The starting design is an antibody Fv modelled against the helices of an HPt domain-containing protein from a Rhodospirillaceae bacterium.

Target: MASEPGPAIDLDHLGIYTQGNRDLELELLTMFLPNAQGYVDAMAEQAEVVHDSEAWWMSAHSLKGVSLGVGAGQLAELAEAAELLRDGAAHRRQEQIAALRSALERVRRFVAELG

Starting design: VH: QVQLVQSGAEVKKPGASVKVSCKASGYTFTDYDISWVRQAPGQGLEWMGWISPKSGATNYAQKLQGRVTMTTDTSTSTAYMELRSLRSDDTAVYYCARDDQRFPSPLDLWGRGTLVTVSS VL: DIQMTQSPSSVSASVGDRVTITCRASQGIFLSLAWYQQKPGKAPKLLIYAYFTLQSGVPSRFSGSGSGTDFTLTISSLQPEDFATYYCQQSQSPRYTFGGGTKVEIK

Folding the sequences together gives this model.
Amino acid sequence: MASEPGPAIDLDHLGIYTQGNRDLELELLTMFLPNAQGYVDAMAEQAEVVHDSEAWWMSAHSLKGVSLGVGAGQLAELAEAAELLRDGAAHRRQEQIAALRSALERVRRFVAELG
Amino acid sequence: QVQLVQSGAEVKKPGASVKVSCKASGYTFTDYDISWVRQAPGQGLEWMGWISPKSGATNYAQKLQGRVTMTTDTSTSTAYMELRSLRSDDTAVYYCARDDQRFPSPLDLWGRGTLVTVSS
Amino acid sequence: DIQMTQSPSSVSASVGDRVTITCRASQGIFLSLAWYQQKPGKAPKLLIYAYFTLQSGVPSRFSGSGSGTDFTLTISSLQPEDFATYYCQQSQSPRYTFGGGTKVEIK
Repeated sequence: MASEPGPAIDLDHLGIYTQGNRDLELELLTMFLPNAQGYVDAMAEQAEVVHDSEAWWMSAHSLKGVSLGVGAGQLAELAEAAELLRDGAAHRRQEQIAALRSALERVRRFVAELG
Repeated sequence: QVQLVQSGAEVKKPGASVKVSCKASGYTFTDYDISWVRQAPGQGLEWMGWISPKSGATNYAQKLQGRVTMTTDTSTSTAYMELRSLRSDDTAVYYCARDDQRFPSPLDLWGRGTLVTVSS
Repeated sequence: DIQMTQSPSSVSASVGDRVTITCRASQGIFLSLAWYQQKPGKAPKLLIYAYFTLQSGVPSRFSGSGSGTDFTLTISSLQPEDFATYYCQQSQSPRYTFGGGTKVEIK
């Protein structure tokens, strides 16, 4: 028996802002995806910077915020971990980018099935 | 009563520094961040930075980097903003505001402001 | 930094008028958009956060709309106490920015 992972999006949390309106939930999630993708792509551009990267940190912080907002708990946790790699080794940043991309794809599939 | 009480007006000469205080009461100080916002006479609002009393983390507006320092004293529930190397265009009302850093991060409680005048 | 452009810079209106204020962001804002009211000599007051959520105690004649980069604050029937300057603000970036403000004044 496999344990069941939590949902990609906590719709009860998102419902705080949408009051259960499914059309609004879908609109917000559809806007979320390109914004989140943009942050991950911006972080990837900074992955090989050897020293402190403010740009890395700013993108990770913003991704954490928007992920918490929509109830994307896994993405939010991974973005928080990414904040700690502001001056981290390039291989750690690359591993984090791969994890973020995987988590974002989970959300993308969730949104596609919601619609 | 939930409030932010700021220190009194200041008159400074160019080149000096100013340190404005903001004392929180009526809520758990470490549960929220503090943002500082200034407003020059007849002008709009300009965000200066925020500080987390819980972690000590700060983030400053790009144009103020290197001139501003924000600190907190959790034992007195007080936030401080220090602006150095003052210029005449730093004349403004300086506000502290409670910053709910949880998404979506509104500034839901404001101090009454501290006028800082920089003149020769 | 994300630039926030408000328009108009001022509007003259009469009590009872519908007033619309717009705010445009230089890049997409997701939910982290707030509106503030400021009267002369007073600190700003939060009206709306998360695009369209009214802060407690704010009259229902105020509403927020829009998404992405284009946002609107609407006052459905202007009251005497609504003559003030209004600001939009984004907090999506760690570095917040305000719009330039819109002064609503008596015609």

Numbering is sequential along each chain, and antibody residues are marked VH or VL. VL supplies most of the initial contacts. VL F30 lies on a hydrophobic patch around target F32, VL Q92 hydrogen-bonds to target Y39 and S62, and VL R95 forms a salt bridge with target E54. VL P94 and VH W50 both rest against target W57 and H61, while VH F103 covers target G65, V66 and G69. All structures and effects described here come from computational prediction, not measurement.

## Variant 1: VL F30M

VL F30, in CDR-L1, contacts target L28, M31, F32, V66 and V70. With methionine in its place, the predicted effect is positive, and this variant becomes the baseline. Methionine keeps all these partners except V70, while VH F103 trades target V66 for Y17. A flexible hydrophobic chain may fit the patch more comfortably than a rigid ring.

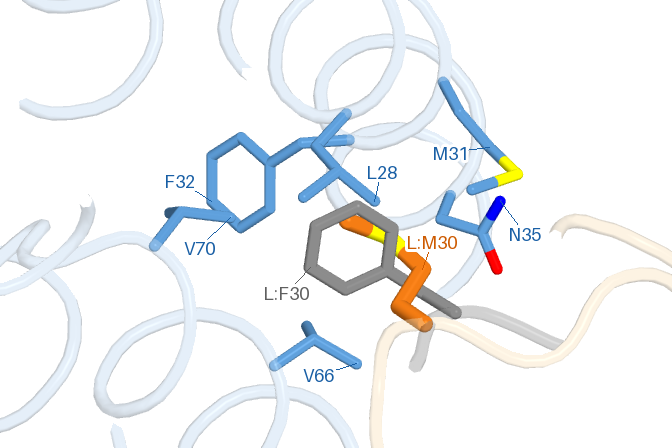
VL F30M, with the old side chain gray, the new one orange, and target L28, M31, F32, N35, V66 and V70 blue. These views use one predicted model apiece and draw its polar contacts as dashes; a bond that most other predictions lack is treated as absent in the text.

## Variant 2: VH W50S/VL L31S

VH W50 in CDR-H2 lies against target W57 and H61, and VL L31 in CDR-L1 against target Y17 and L28. Changing both to serine has a strongly negative predicted effect. The complex cannot be modelled reliably, so new contacts are unknown. Loss of hydrophobic surface is a plausible cause, though neither substitution can be singled out.

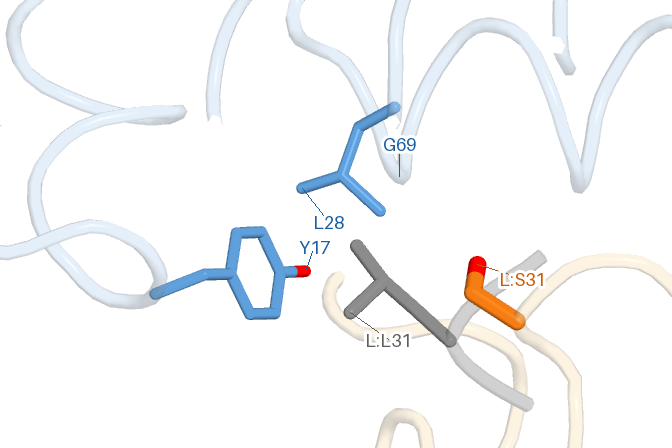
VL L31S with target Y17, L28 and G69.

## Variant 3: VH P104F

VH P104, in CDR-H3, only grazes target Y17. The predicted effect of phenylalanine is positive, and it joins the baseline. The ring meets target Y17, V66 and G69, probably covering nonpolar surface that proline could not reach.

Its neighbours adjust as well. VH F103 leaves target L68 and G69 for H13 and I16, and VH R102 gains a backbone hydrogen bond to target H13. VL M30 loses target L28.

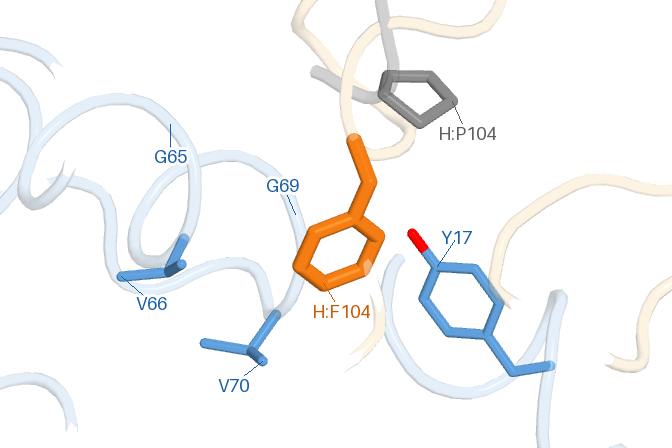
VH P104F with target Y17, G65, V66, G69 and V70.

## Variant 4: VL P94Y

In CDR-L3, VL P94 nestles against target W57, M58 and H61. Tyrosine here has a strongly negative predicted effect. It retains only M58, and three other interactions disappear: VH N59 with target W57, the VL Q92 backbone bond to target S62, and the VL R95 salt bridge. Proline's compact ring and restricted backbone probably position the whole loop.

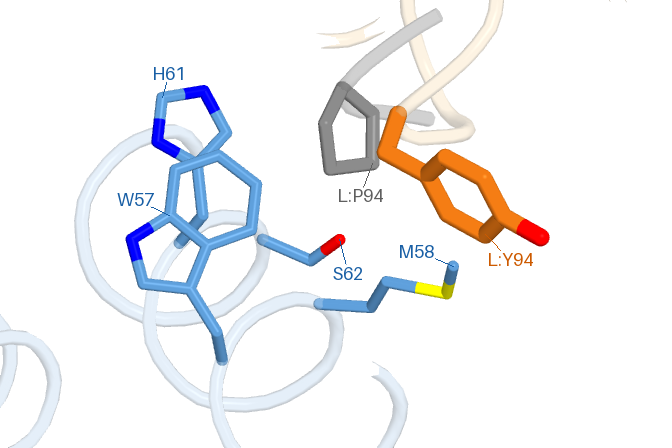
VL P94Y with target W57, M58, H61 and S62.

## Variant 5: VH W50F/F104Y

In the baseline, VH W50 contacts target W57 and H61, and VH F104 contacts target Y17, V66 and G69. For this pair of aromatic exchanges the predicted effect is negative. VH F50 keeps both partners, while VH Y104 loses V66 and hydrogen-bonds to the G69 backbone. VH Q101 also gains a hydrogen bond to target H61. The new bonds apparently fail to offset the smaller ring at VH 50, the lost nonpolar contact at VH 104, or both.

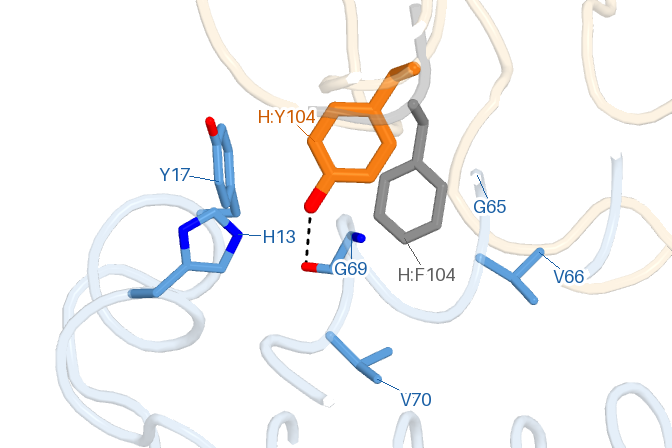
VH F104Y with target H13, Y17, G65, V66, G69 and V70.

## Variant 6: VH F103Y/VL R95F

VH F103 sits against target H13, I16 and Y17, and VL R95 in CDR-L3 pairs with target E54. Together the substitutions give a large negative predicted effect. Tyrosine keeps the same three partners, whereas VL F95 exchanges the salt bridge for contact with target M58. Losing the charge pair is a likely cause, but the added hydroxyl may also carry a cost.

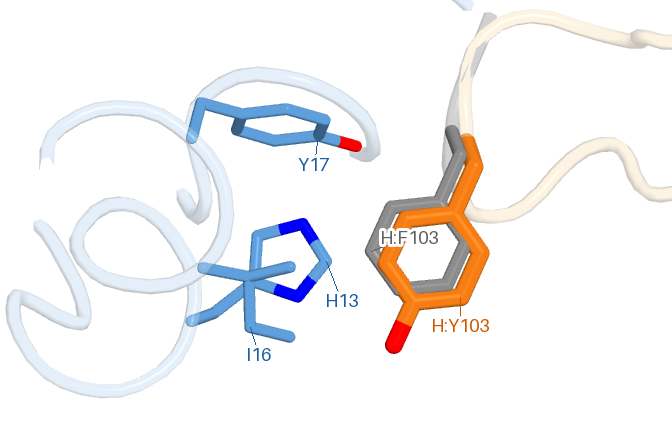
VH F103Y with target H13, I16 and Y17.

## Variant 7: VL P94E

Glutamate replaces the VL proline that touches target W57, M58 and H61. The predicted effect is strongly negative. As with tyrosine, only M58 remains, VH N59 loses target W57, and VL Q92 loses its bond to target S62. Similar damage from two dissimilar side chains suggests that proline itself matters.

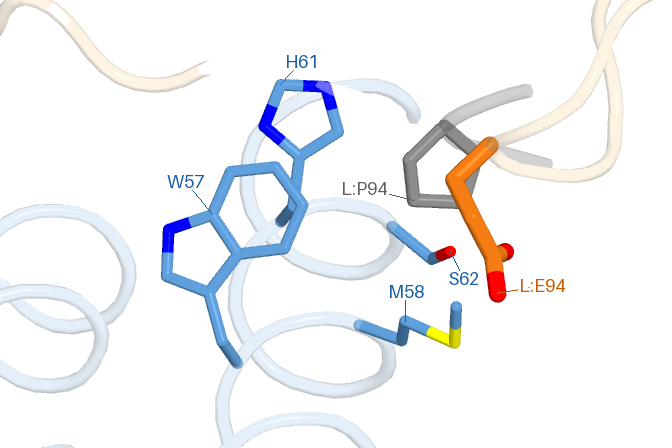
VL P94E with target W57, M58, H61 and S62.

## Variant 8: VH N59S/VL F52G

VH N59 in CDR-H2 leans on target W57, and VL F52 in CDR-L2 on target Y17 and L28. Shrinking both is about neutral in the prediction, and the baseline stands. Serine just brushes W57, glycine makes no persistent contact, and framework residue VL Y49 loses target Y17. These contacts seem dispensable, unless the substitutions offset each other.

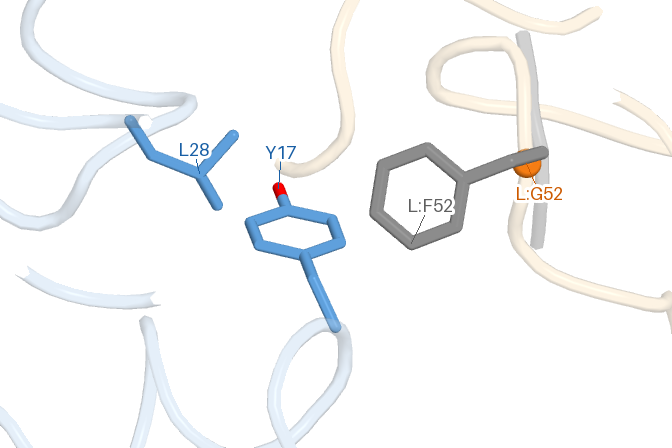
VL F52G with target Y17 and L28.

## Variant 9: VH F103T

Threonine replaces the CDR-H3 ring lying against target H13, I16 and Y17. A large negative predicted effect follows. Threonine holds no lasting contact, VH F104 loses target V66, and VL F52 loses target Y17. The short, polar side chain probably cannot reach far enough to anchor the loop.

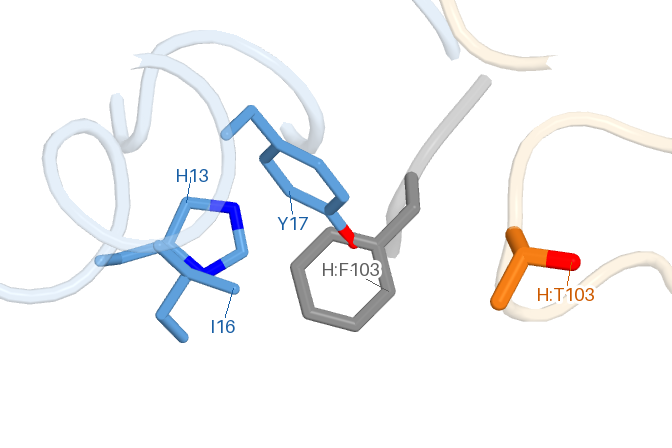
VH F103T with target H13, I16 and Y17.

## Variant 10: VH A57G/F103L

VH A57 in CDR-H2 has no regular partner on the target, while VH F103 touches target H13, I16 and Y17. Here the predicted effect is positive, and both substitutions enter the baseline. Leucine keeps I16 and Y17, and glycine remains without a stable contact. Leucine may supply the hydrophobic reach that threonine lacks, but the contacts do not explain the gain, which could come from either substitution.

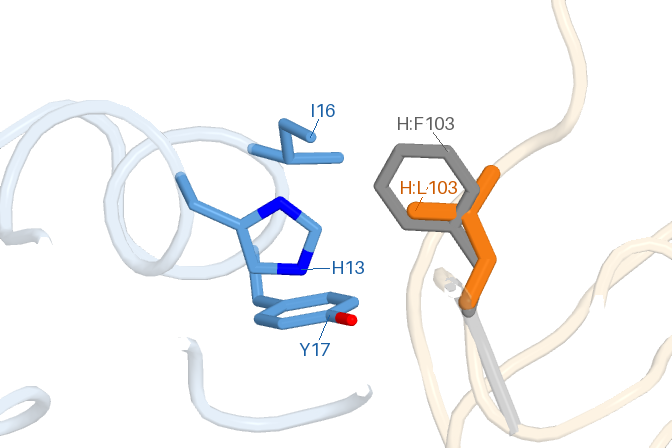
VH F103L with target H13, I16 and Y17.

## Variant 11: VH R102K/VL F52T

VH R102 in CDR-H3 makes a backbone hydrogen bond to target H13, and VL F52 now touches target Y17, L24 and L28. The combined predicted effect is negative. VH K102 keeps the backbone bond and adds one to target Y17, but VL T52 falls out of contact and VL Y51 loses target M31. Reduced CDR-L2 packing could be responsible, although the earlier tolerance of glycine at VL 52 leaves lysine under suspicion too.

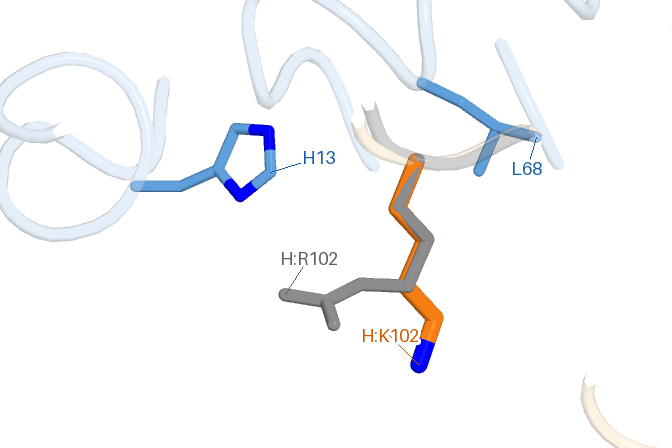
VH R102K with target H13 and L68.

## Variant 12: VL S32V

VL S32, in CDR-L1, makes only glancing contact with target V66. With valine, the predicted effect is strongly negative. No dependable arrangement of the complex emerges, so contacts offer no explanation. The branched side chain may crowd a tight space, or the serine hydroxyl may support the loop.

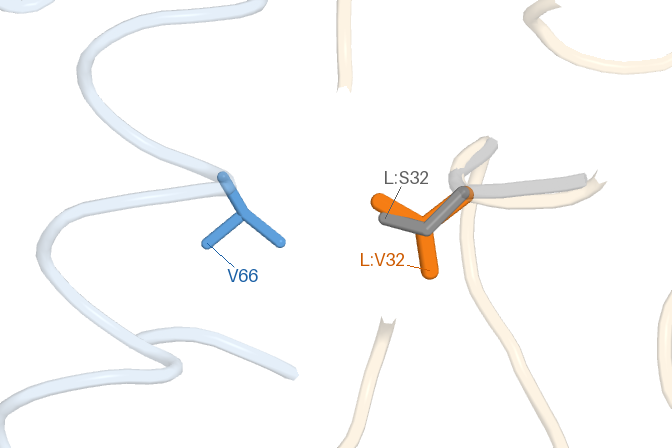
VL S32V with target V66.

## Variant 13: VL Q92E

VL Q92 in CDR-L3 hydrogen-bonds to target N35 and Y39 and makes a backbone bond to target S62. Glutamate leaves the prediction essentially unchanged and is not carried forward. It loses the N35 bond, keeps the other two and lies against Y39. Its similar shape and ability to accept hydrogen bonds probably preserve what matters.

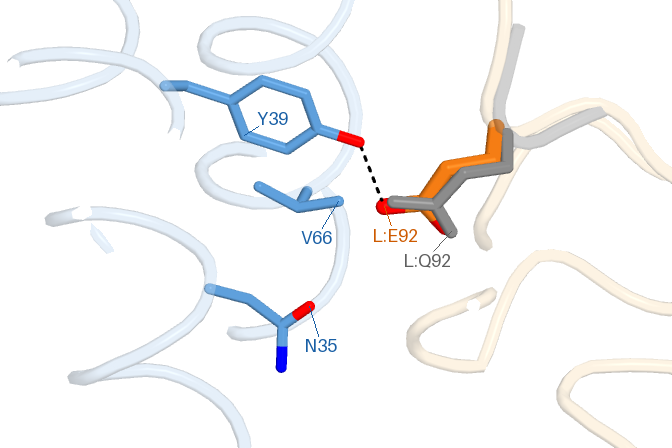
VL Q92E with target N35, Y39 and V66.

## Variant 14: VH N59W

Tryptophan replaces the CDR-H2 asparagine beside target W57. The predicted effect is negative by a wide margin. The indole touches both target W57 and M58, while VL Q92 loses its bond to target N35. Since serine seemed tolerated here, the likely problem is bulk that shifts how the Fv sits.

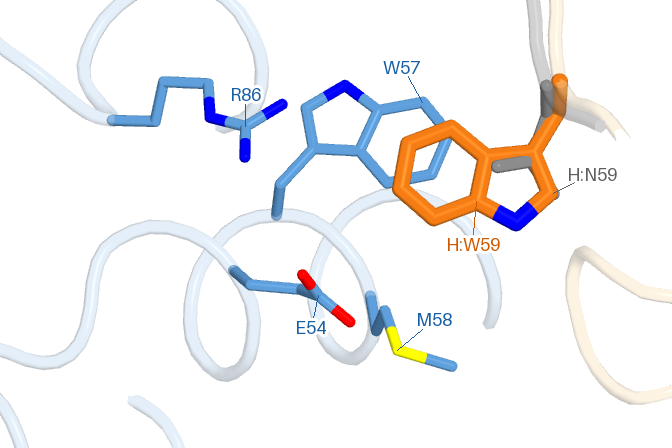
VH N59W with target E54, W57, M58 and R86.

## The resulting design

The best design is variant 10, which carries VH A57G/F103L/P104F and VL F30M. Relative to the start, the predicted effect is strongly positive, and the interface is modelled with confidence.

Final design: VH: QVQLVQSGAEVKKPGASVKVSCKASGYTFTDYDISWVRQAPGQGLEWMGWISPKSGGTNYAQKLQGRVTMTTDTSTSTAYMELRSLRSDDTAVYYCARDDQRLFSPLDLWGRGTLVTVSS VL: DIQMTQSPSSVSASVGDRVTITCRASQGIMLSLAWYQQKPGKAPKLLIYAYFTLQSGVPSRFSGSGSGTDFTLTISSLQPEDFATYYCQQSQSPRYTFGGGTKVEIK

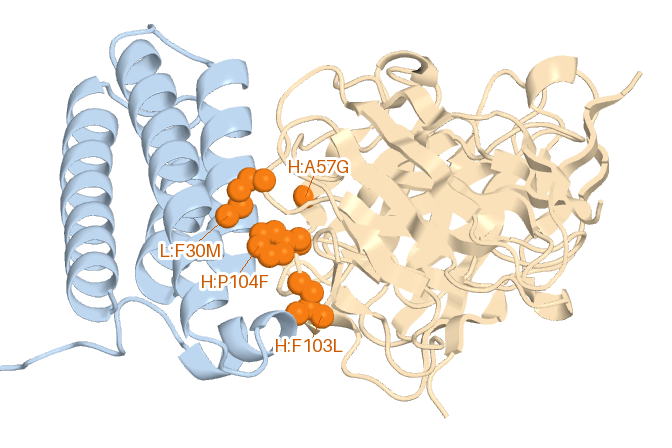
The final complex, with the target pale blue, the binder pale orange, and side chains that differ from the start as orange spheres.

The predictions favor well-fitted hydrophobic side chains on the target's nonpolar surface: phenylalanine at VH 104 against target Y17, V66 and G69, and methionine at VL 30 against target M31, F32, N35 and V66. Target I16 and Y17 call for a sizeable nonpolar residue at VH 103, with leucine faring best in the company of VH G57.

Around target W57 and H61, the predictions favor keeping VL P94 and, on the evidence of paired substitutions only, VH W50 and the VL R95 salt bridge to target E54. At VL 92, either glutamine or glutamate can partner target Y39.

They disfavor replacing the VL 94 proline, shortening VH 103 to threonine, cutting VH 50 and VL 31 together to serine, and adding bulk at VL 32 or VH 59. An extra contact or hydrogen bond is no guarantee of a better predicted fit when existing interactions are lost in exchange.